# Antibody Fv variants against a Streptomyces cupin

The target was the Cupin 2 conserved barrel domain-containing protein from Streptomyces.

Target sequence: MHAVLRDRVQNAAAESEVYRIRIQSGAVQCSAHVPCAEEHLLVFSGTARVGPASAPFEVSPGSHARWAADVPHQYEAVGSDVEGVLVVRYPVE

Starting Fv, numbered sequentially along each chain: VH: QVQLVESGGGLVQPGGSLRLSCAASGFTFSRYYMSWVRQAPGKGLEWVSAIGGYDGNTYYADSVKGRFTISRDNSKNTLYLQMNSLRAEDTAVYYCARIGPPHFWASYLDVWGQGTLVTVSS VL: QSALTQPASVSGSPGQSITISCTGTSSNIGYDADVSWYQQHPGKAPKLMIYGDSFRASGVSNRFSGSKSGNTASLTISGLQAGDEADYYCSSVDFSLDQVVFGTGTKVEIK

In silico complex, binder last:
Amino acid sequence: MHAVLRDRVQNAAAESEVYRIRIQSGAVQCSAHVPCAEEHLLVFSGTARVGPASAPFEVSPGSHARWAADVPHQYEAVGSDVEGVLVVRYPVE
Amino acid sequence: QVQLVESGGGLVQPGGSLRLSCAASGFTFSRYYMSWVRQAPGKGLEWVSAIGGYDGNTYYADSVKGRFTISRDNSKNTLYLQMNSLRAEDTAVYYCARIGPPHFWASYLDVWGQGTLVTVSS
Amino acid sequence: QSALTQPASVSGSPGQSITISCTGTSSNIGYDADVSWYQQHPGKAPKLMIYGDSFRASGVSNRFSGSKSGNTASLTISGLQAGDEADYYCSSVDFSLDQVVFGTGTKVEIK
């Protein structure tokens, strides 16, 4: 997965990072972030398979999704490359 | 204050082993990816390894794969580097560093320790 | 280890601007990987200056700016001062290796 930081927003409760992302066709990445982290994906092109590794789901172009990112989760491009925006939100220290 | 302090450097013979430690304070250690970076005398920076806080994912430079093992103890706020089969080429100052985001894919090293010298010589 | 290519040295006069180049490959900078820049004074640990190609780290002067185009990232230092004399390193993730790679380093000299 390829991610370019576009913005960071911080308030008293949380930090949000906004990424332009590309997931290469056939690539899968797995992660687990800090407690209470969550992620939001808006897909521009391609079909993404994302969310908890135990129960991933597909996101079509023009659709968005949200999932808990503090458990094992994945990012996958199904078929063609995926272009989109990923927001990673987690509690401030 | 955010601080990283390396220890465990010293003189060792080729083929020997050494374990480096990095004590972290002033931040929630388990939240961050951590990294080792080395610098041979008079040379540039060389990335060595990284490890995730929660996912435990590990990453290694090709020059150290199979010889070095990164680990951490979140209950002790301590990062480790086990170095085996040491070579003269491993002689360097070893820095402990914190990766700013809670992930690897946009890595940048926002906090650095003072470094510890490892000398591999006969 | 693969390295990002930097000039060995760059020099400038006080008050001038200089630019340090950092050239990578299609698996790192050429694949649009985020670039970070580090300043290192003699005998000291590196200090983060720029991350995400162009975001300044906390407390870093706006005289430091970063940019990226194609396979090449650039660090520009304007209003060059004596305290800017140091070694500078770029860094990015290489997505084919899943590794961090550093540049070869550039010594900035004030003349």
């Amino acid at each position: 997965m390829h991610a370019v930081l576009r913005d960071r927003v911080q308030n008293a409760a949380a930090e949000s990072e906004v990424y332009r992302i590309r997931i290469q066709s056939g690539a899968v990445q797995c992660s687990a972030h800090v407690p209470c982290a969550e992620e939001h994906l808006l897909v521009f092109s391609g079909t993404a398979r994302v969310g908890p590794a135990s129960a991933p789901f597909e996101v079509s172009p023009g659709s968005h999704a949200r999932w808990a990112a503090d458990v094992p989760h994945q990012y996958e491009a199904v078929g063609s490359d995926v272009e989109g925006v990923l927001v990673v939100r987690y509690p401030v220290e | 204050q955010v601080q990283l302090v390396e220890s465990g450097g010293g003189l060792v013979q080729p083929g020997g082993s050494l374990r480096l430690s990095c004590a972290a304070s002033g931040f929630t250690f388990s939240r961050y990816y951590m990294s080792w970076v080395r610098q041979a005398p008079g040379k540039g920076l060389e990335w060595v390894s990284a490890i995730g806080g929660y996912d435990g994912n590990t990453y290694y430079a090709d020059s150290v794969k199979g010889r070095f093992t990164i680990s951490r103890d979140n209950s002790k706020n301590t990062l480790y580097l086990q170095m085996n089969s040491l070579r003269a080429e491993d002689t360097a100052v070893y820095y402990c560093a914190r990766i700013g985001p809670p992930h690897f894919w946009a890595s940048y090293l926002d906090v650095w320790g003072q470094g510890t010298l490892v000398t591999v010589s006969s | 280890q693969s390295a990002l290519t930097q000039p060995a040295s760059v020099s400038g006069s006080p008050g001038q601007s200089i630019t340090i180049s950092c050239t990578g490959t299609s698996s790192n900078i050429g694949y649009d990987a985020d670039v970070s820049w580090y300043q290192q004074h003699p005998g000291k640990a590196p200090k983060l200056m720029i991350y995400g190609d162009s975001f300044r780290a906390s407390g870093v002067s706006n005289r430091f700016s970063g940019s990226k185009s194609g396979n090449t990232a650039s660090l520009t230092i304007s209003g060059l001062q004596a305290g800017d004399e140091a070694d500078y390193y770029c860094s990015s993730v290489d997505f084919s290796l899943d590794q961090v790679v550093f540049g070869t380093g550039t010594k900035v000299e004030i003349k």

All structures and effects on binding were computed predictions, and none was measured.

## Trial 1: heavy P102→R

Heavy P102→R, in CDR-H3, raised predicted affinity over the starting Fv. The proline had rested against target Y90 and made a backbone hydrogen bond to target H33. Arginine lay against target E17, V88 and Y90, engaging E17 through a salt bridge and a backbone hydrogen bond. Nearby, the backbones of heavy G100 and H103 gained hydrogen bonds to target R8 and Y19, respectively. The charge pair and a better seated loop probably outweighed the arginine's proximity to the positive target R8. This variant became the working design.

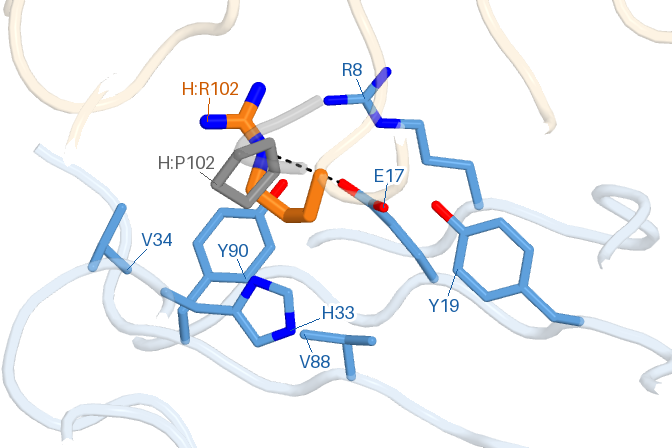
Heavy P102→R, with the old side chain in gray, the new one in orange and target residues, including R8, E17, V88 and Y90, in blue. Dashes in these pictures mark polar contacts in a single prediction; the text follows the consensus of the predictions, so the two can differ.

## Trial 2: light D32→W

The CDR-L1 swap light D32→W was predicted to stabilize the complex and was kept. Aspartate had formed a salt bridge with target R6, whereas tryptophan spread across target strand residues H2, V4, R20, I21 and R22. Its neighbor, light Y31, left target H2 and R22 for hydrogen bonds with R6 and R20. An indole can cover both hydrophobic side chains and the aliphatic stems of arginines, and this broad contact appeared to be worth more than the salt bridge.

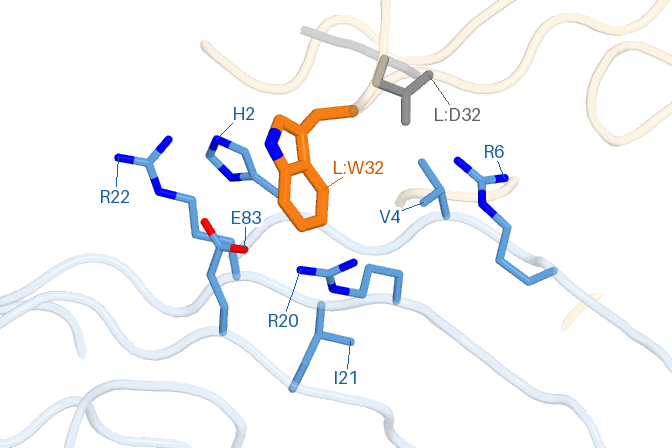
Light D32→W with target H2, V4, R6, R20, I21 and R22.

## Trial 3: heavy R31→S + heavy Y54→R + heavy Y108→Q

Predicted affinity fell with heavy R31→S + Y54→R + Y108→Q. In CDR-H1, R31 had contacted target V34 and E93 and hydrogen-bonded to the backbone of P91, while serine only grazed target H33 and V34. In CDR-H2, arginine kept the tyrosine's contacts with target A32 and H33 but lost V34 and P35. In CDR-H3, glutamine gave up the hydrogen bond from Y108 to target R8. Each swap removed something, so the loss could not be assigned to any one, and none was kept.

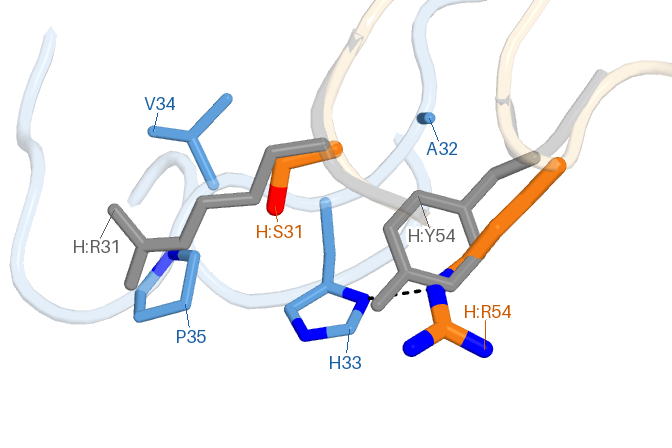
Heavy Y54→R + R31→S beside target A32, H33, V34 and P35, with the old binder superposed on the new pose.

## Trial 4: heavy Y54→N + heavy H103→F + light D34→N

Heavy Y54→N + heavy H103→F + light D34→N was predicted to boost binding. Heavy N54 exchanged the tyrosine's spread over the target A32–P35 loop for focused hydrogen bonding to target H33, including its backbone. Heavy F103 lost the histidine's hydrogen bonds to target Y19 and E39, but remained against Y19, Y75 and L86 and also reached M1 and A3, a largely nonpolar setting suited to a phenyl ring. In CDR-L1, light N34 lost the aspartate's salt bridge with target R6 but preserved contact with V4 and the hydrogen bond to the L5 backbone. Elsewhere, heavy R31 gained a salt bridge with target E15. All three swaps entered the working design, their separate contributions unresolved.

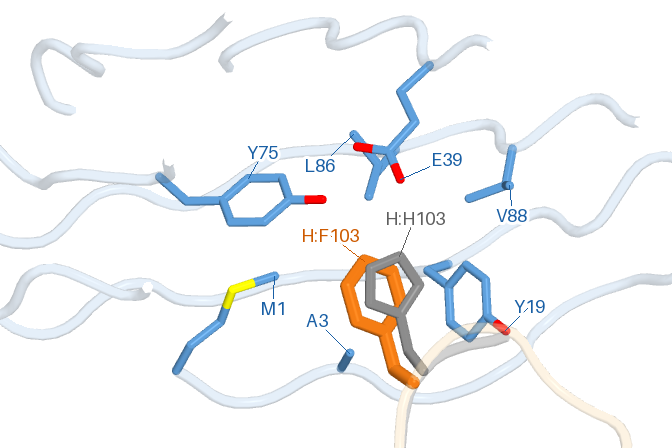
Heavy H103→F with target M1, A3, Y19, E39, Y75 and L86.

## Trial 5: light L97→R

Light L97→R left predicted affinity essentially unchanged. Neither side chain at this CDR-L3 position made lasting contact with the target, which probably explained why an added charge mattered so little. The working design retained leucine.

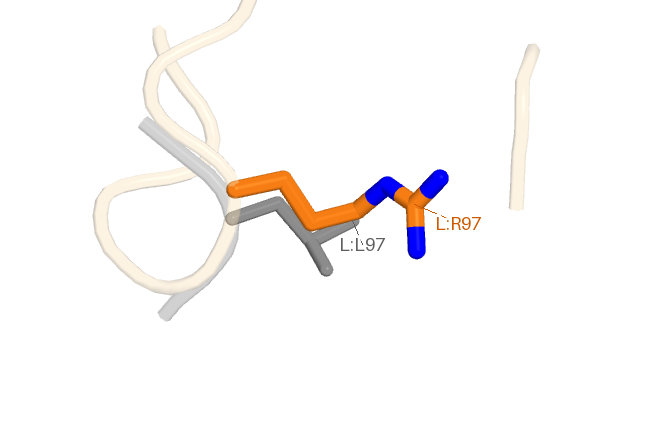
Light L97→R, with no target residue near enough to be drawn.

## Trial 6: heavy P101→A

With heavy P101→A, the Fv was less likely to bind, by the model. Both residues only brushed target E17 and Y19, so the contacts did not explain the result. Proline may have helped by restricting the CDR-H3 backbone beside heavy R102 and F103. The working design was unchanged.

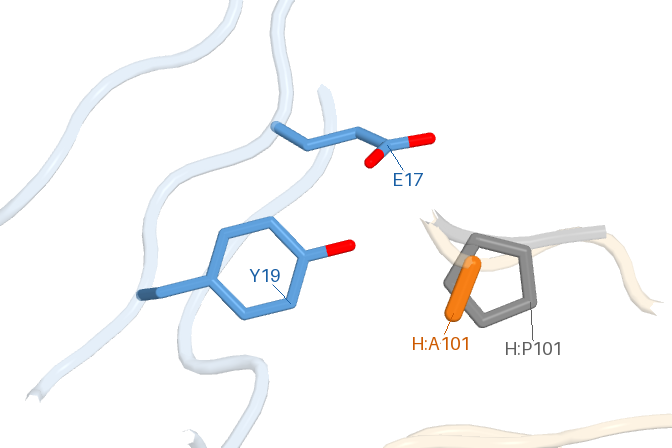
Heavy P101→A with target E17 and Y19.

## Trial 7: light F55→Y

Light F55→Y, in CDR-L2, was expected to hurt binding and was not adopted. Phenylalanine had lain against target R6 and D7, and tyrosine replaced that packing with a hydrogen bond to the R6 backbone. A hydroxyl must shed water to make such a bond, so the exchange may have returned little. Contacts also changed at CDR-H1, where heavy R31 moved from target E15 and Y90 toward V34 and E93.

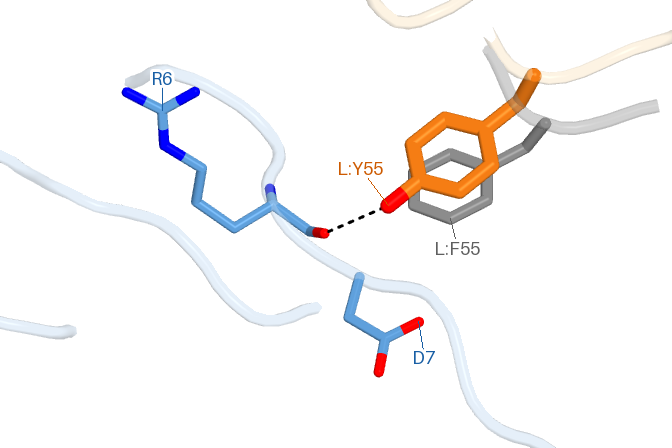
Light F55→Y with target R6 and D7.

## Trial 8: light N34→F

Light N34→F was predicted to destabilize the complex severely. Asparagine had fitted against target V4 and L5 and hydrogen-bonded to the L5 backbone. With phenylalanine, the model could not place the Fv reliably, so no new contacts could be read. A bulky ring unable to make that bond plausibly did not fit so near the target strand. The swap was discarded.

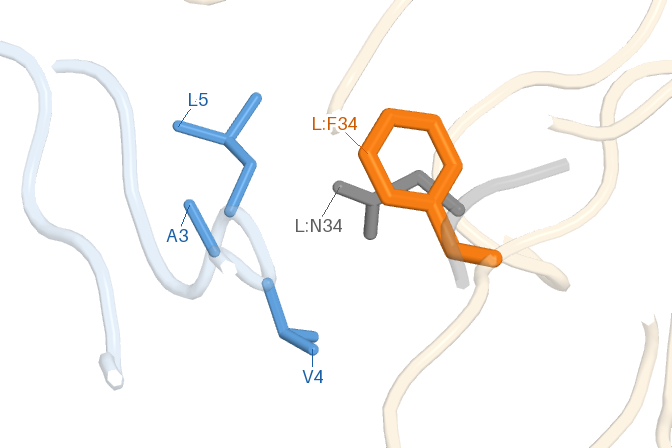
Light N34→F with target A3, V4 and L5.

## Trial 9: light N34→S

Predicted affinity fell sharply with light N34→S, and asparagine stayed. Serine made only glancing contact with target V4 and no hydrogen bond to L5, while heavy R31 again lost target E15 and Y90. Excess bulk therefore could not explain both losses at this position. Aspartate and asparagine, which are alike in length, had both reached the target L5 backbone, suggesting that the site needed a polar group at that particular distance.

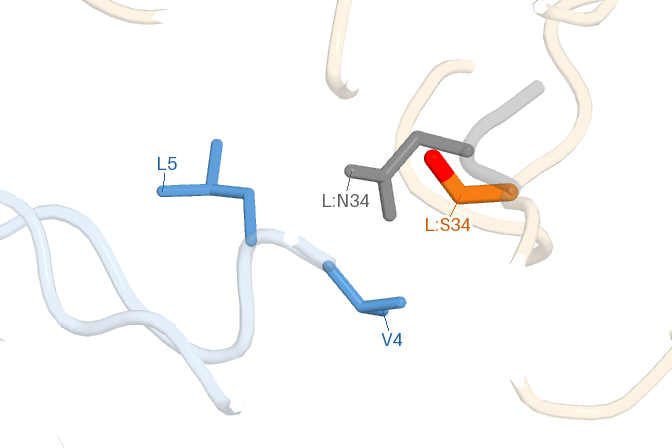
Light N34→S with target V4 and L5.

## Trial 10: heavy D55→W + light Y31→D + light F95→L

Heavy D55→W + light Y31→D + light F95→L was predicted to diminish binding greatly. In CDR-H2, tryptophan kept the contact with target A32 and added P72, and in CDR-L3, leucine still met target H2. The clearest local loss was in CDR-L1, where light Y31 had leaned on target R6 and R20 and hydrogen-bonded to R20. Aspartate scarcely reached target V4 and engaged neither arginine, perhaps being too short despite its complementary charge. No variant isolated that swap, and all three were dropped.

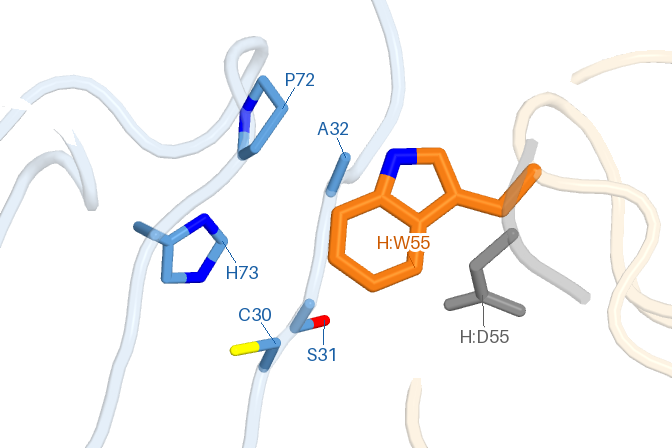
Heavy D55→W with target C30, S31, A32, P72 and H73.

## Trial 11: heavy F27→L + heavy R31→F + heavy A106→L

By the model, heavy F27→L + R31→F + A106→L made the Fv far less likely to bind. Heavy L27 lost a marginal contact with target E93. Heavy F31 met target P35 but forfeited the arginine's salt bridges with E15 and E93 and its contact with Y90. Heavy L106 sat more fully against target L5 and Y19 than alanine had, while heavy N54 lost its hydrogen bonds to target H33. Removing a positive charge from between acidic residues was a plausible cause, though not separable from the other changes. The working design stood.

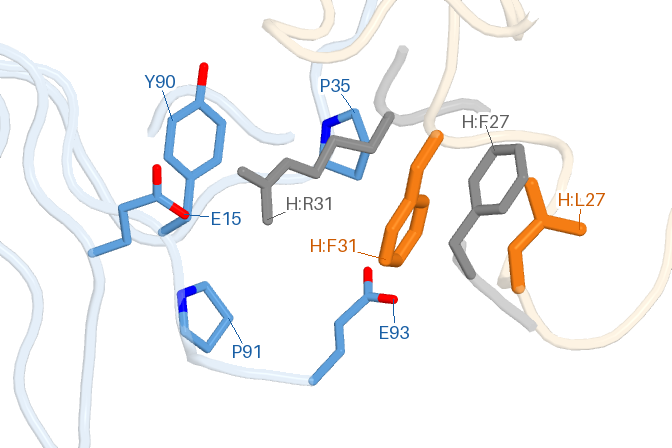
Heavy R31→F + F27→L with target E15, P35, Y90, P91 and E93.

## Trial 12: heavy R102→N + heavy F103→L + heavy W105→L

A large fall in predicted affinity followed heavy R102→N + F103→L + W105→L. In the working design, heavy R102 by now formed a salt bridge with target E39, hydrogen bonds to S31, H73 and Y75, and backbone hydrogen bonds to E17 and Y19. Asparagine held only target Y19. Heavy L103 left the phenylalanine's nonpolar site for target H33, and heavy L105 merely skimmed target A3 and Y19, whereas tryptophan had covered M1 and Q29. The pose shifted, suggesting that the smaller side chains together no longer anchored CDR-H3. None was carried forward.

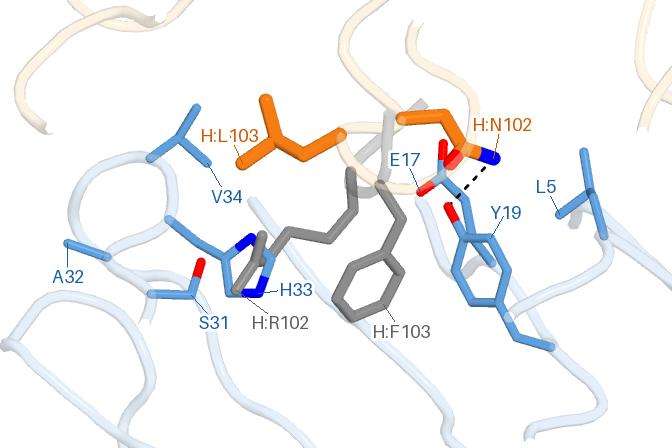
Heavy R102→N + F103→L with target E17, Y19, S31, H33 and V34.

## Trial 13: heavy R102→M

Heavy R102→M was expected to hurt binding badly, and arginine was retained. Methionine kept the backbone hydrogen bond to target E17 and nestled among E17, H33, V34, V88 and Y90. It could not reproduce the salt bridge with target E39 or the hydrogen bonds to S31, H73 and Y75. This single swap suggested that length and packing were insufficient here, and that the position depended on the charge and hydrogen-bond donors of the guanidinium group.

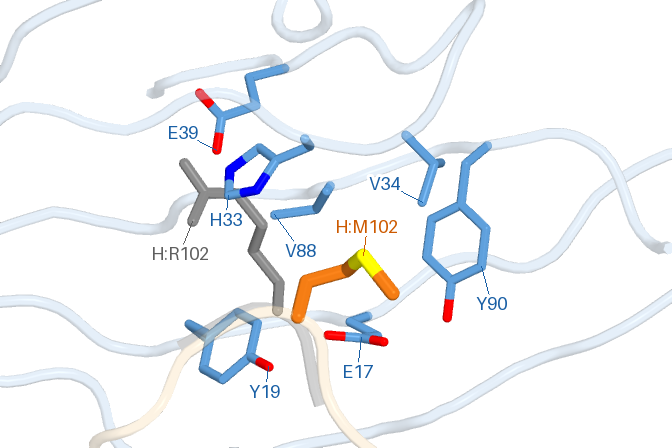
Heavy R102→M with target E17, H33, V34, E39, V88 and Y90.

## Trial 14: heavy P101→A + heavy W105→I + light F55→R

Predicted affinity rose with heavy P101→A + heavy W105→I + light F55→R, and all three swaps joined the working design. Heavy A101, like proline, had only faint contact with target E17 and Y19. Heavy I105 sat against target A3 in place of the tryptophan's contacts with M1 and Q29. Light R55 lost the phenylalanine's contact with target R6 but stayed against D7 and formed a salt bridge with it. Because heavy P101→A alone had been unfavorable, the gain probably came from the new charge pair, the compact isoleucine or both, although alanine may have behaved differently in this setting.

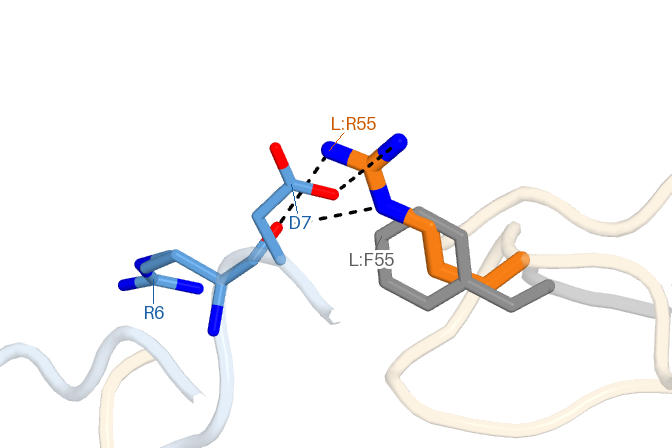
Light F55→R with target R6 and D7.

## Trial 15: heavy I105→W + light W32→D + light A57→P

Heavy I105→W + light W32→D + light A57→P was predicted to destabilize the complex and was not kept. Heavy W105 returned from target A3 to M1 and Q29. Light D32 recovered its salt bridge with target R6 but surrendered the broad contact with H2, V4, R20, I21 and R22. Light position 57, in CDR-L2, did not engage the target with either residue. The result agreed with the preference for light W32 in trial 2, though the other swaps could also have contributed.

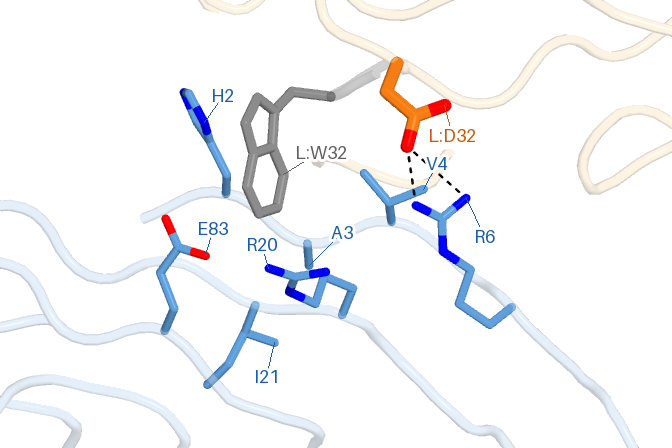
Light W32→D with target H2, V4, R6, R20 and I21.

## Final design

The best design overall came from trial 14. It carried heavy Y54→N + P101→A + P102→R + H103→F + W105→I and light D32→W + D34→N + F55→R. Its predicted affinity was far above that of the starting Fv, and its interface was modelled with confidence.

Final sequence: VH: QVQLVESGGGLVQPGGSLRLSCAASGFTFSRYYMSWVRQAPGKGLEWVSAIGGNDGNTYYADSVKGRFTISRDNSKNTLYLQMNSLRAEDTAVYYCARIGARFFIASYLDVWGQGTLVTVSS VL: QSALTQPASVSGSPGQSITISCTGTSSNIGYWANVSWYQQHPGKAPKLMIYGDSRRASGVSNRFSGSKSGNTASLTISGLQAGDEADYYCSSVDFSLDQVVFGTGTKVEIK

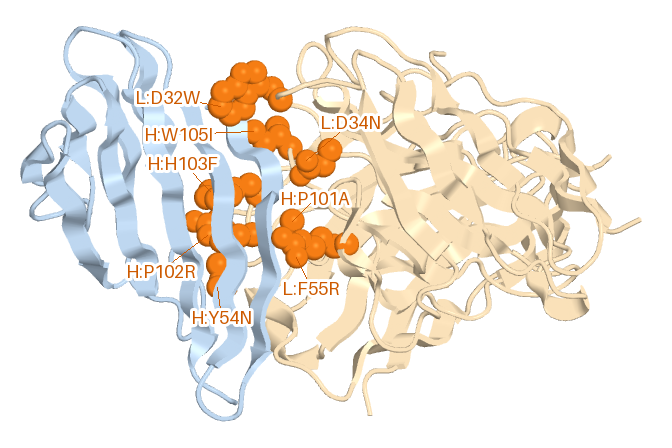
The whole final complex, with the target in pale blue, the binder in pale orange and side chains that differ from the start as orange spheres.

## What the predictions favored

In CDR-H3, the predictions favored arginine at heavy 102, paired with target E39 and hydrogen-bonded to S31, H73 and Y75. In CDR-L1, they favored a broad aromatic at light 32, covering target H2, V4 and R20–R22, and a polar side chain of asparagine's length at light 34, reaching the target L5 backbone. Single swaps supported each of these preferences.

Other preferences rested on combined swaps and were less certain. In the heavy chain, they were phenylalanine at 103 among target Y19, Y75 and L86, a compact hydrophobe at 105 against target A3, arginine at 31 near target E15, and asparagine at 54 beside target H33. In the light chain, they were tyrosine at 31 by target R20 and arginine at 55 opposite target D7.

The predictions argued against an uncharged residue at heavy 102, a bulky ring or a shorter side chain at light 34, and shrinking the central CDR-H3 side chains together. They also disfavored giving up aromatic packing for an isolated polar contact, as with aspartate at light 32 or tyrosine at light 55.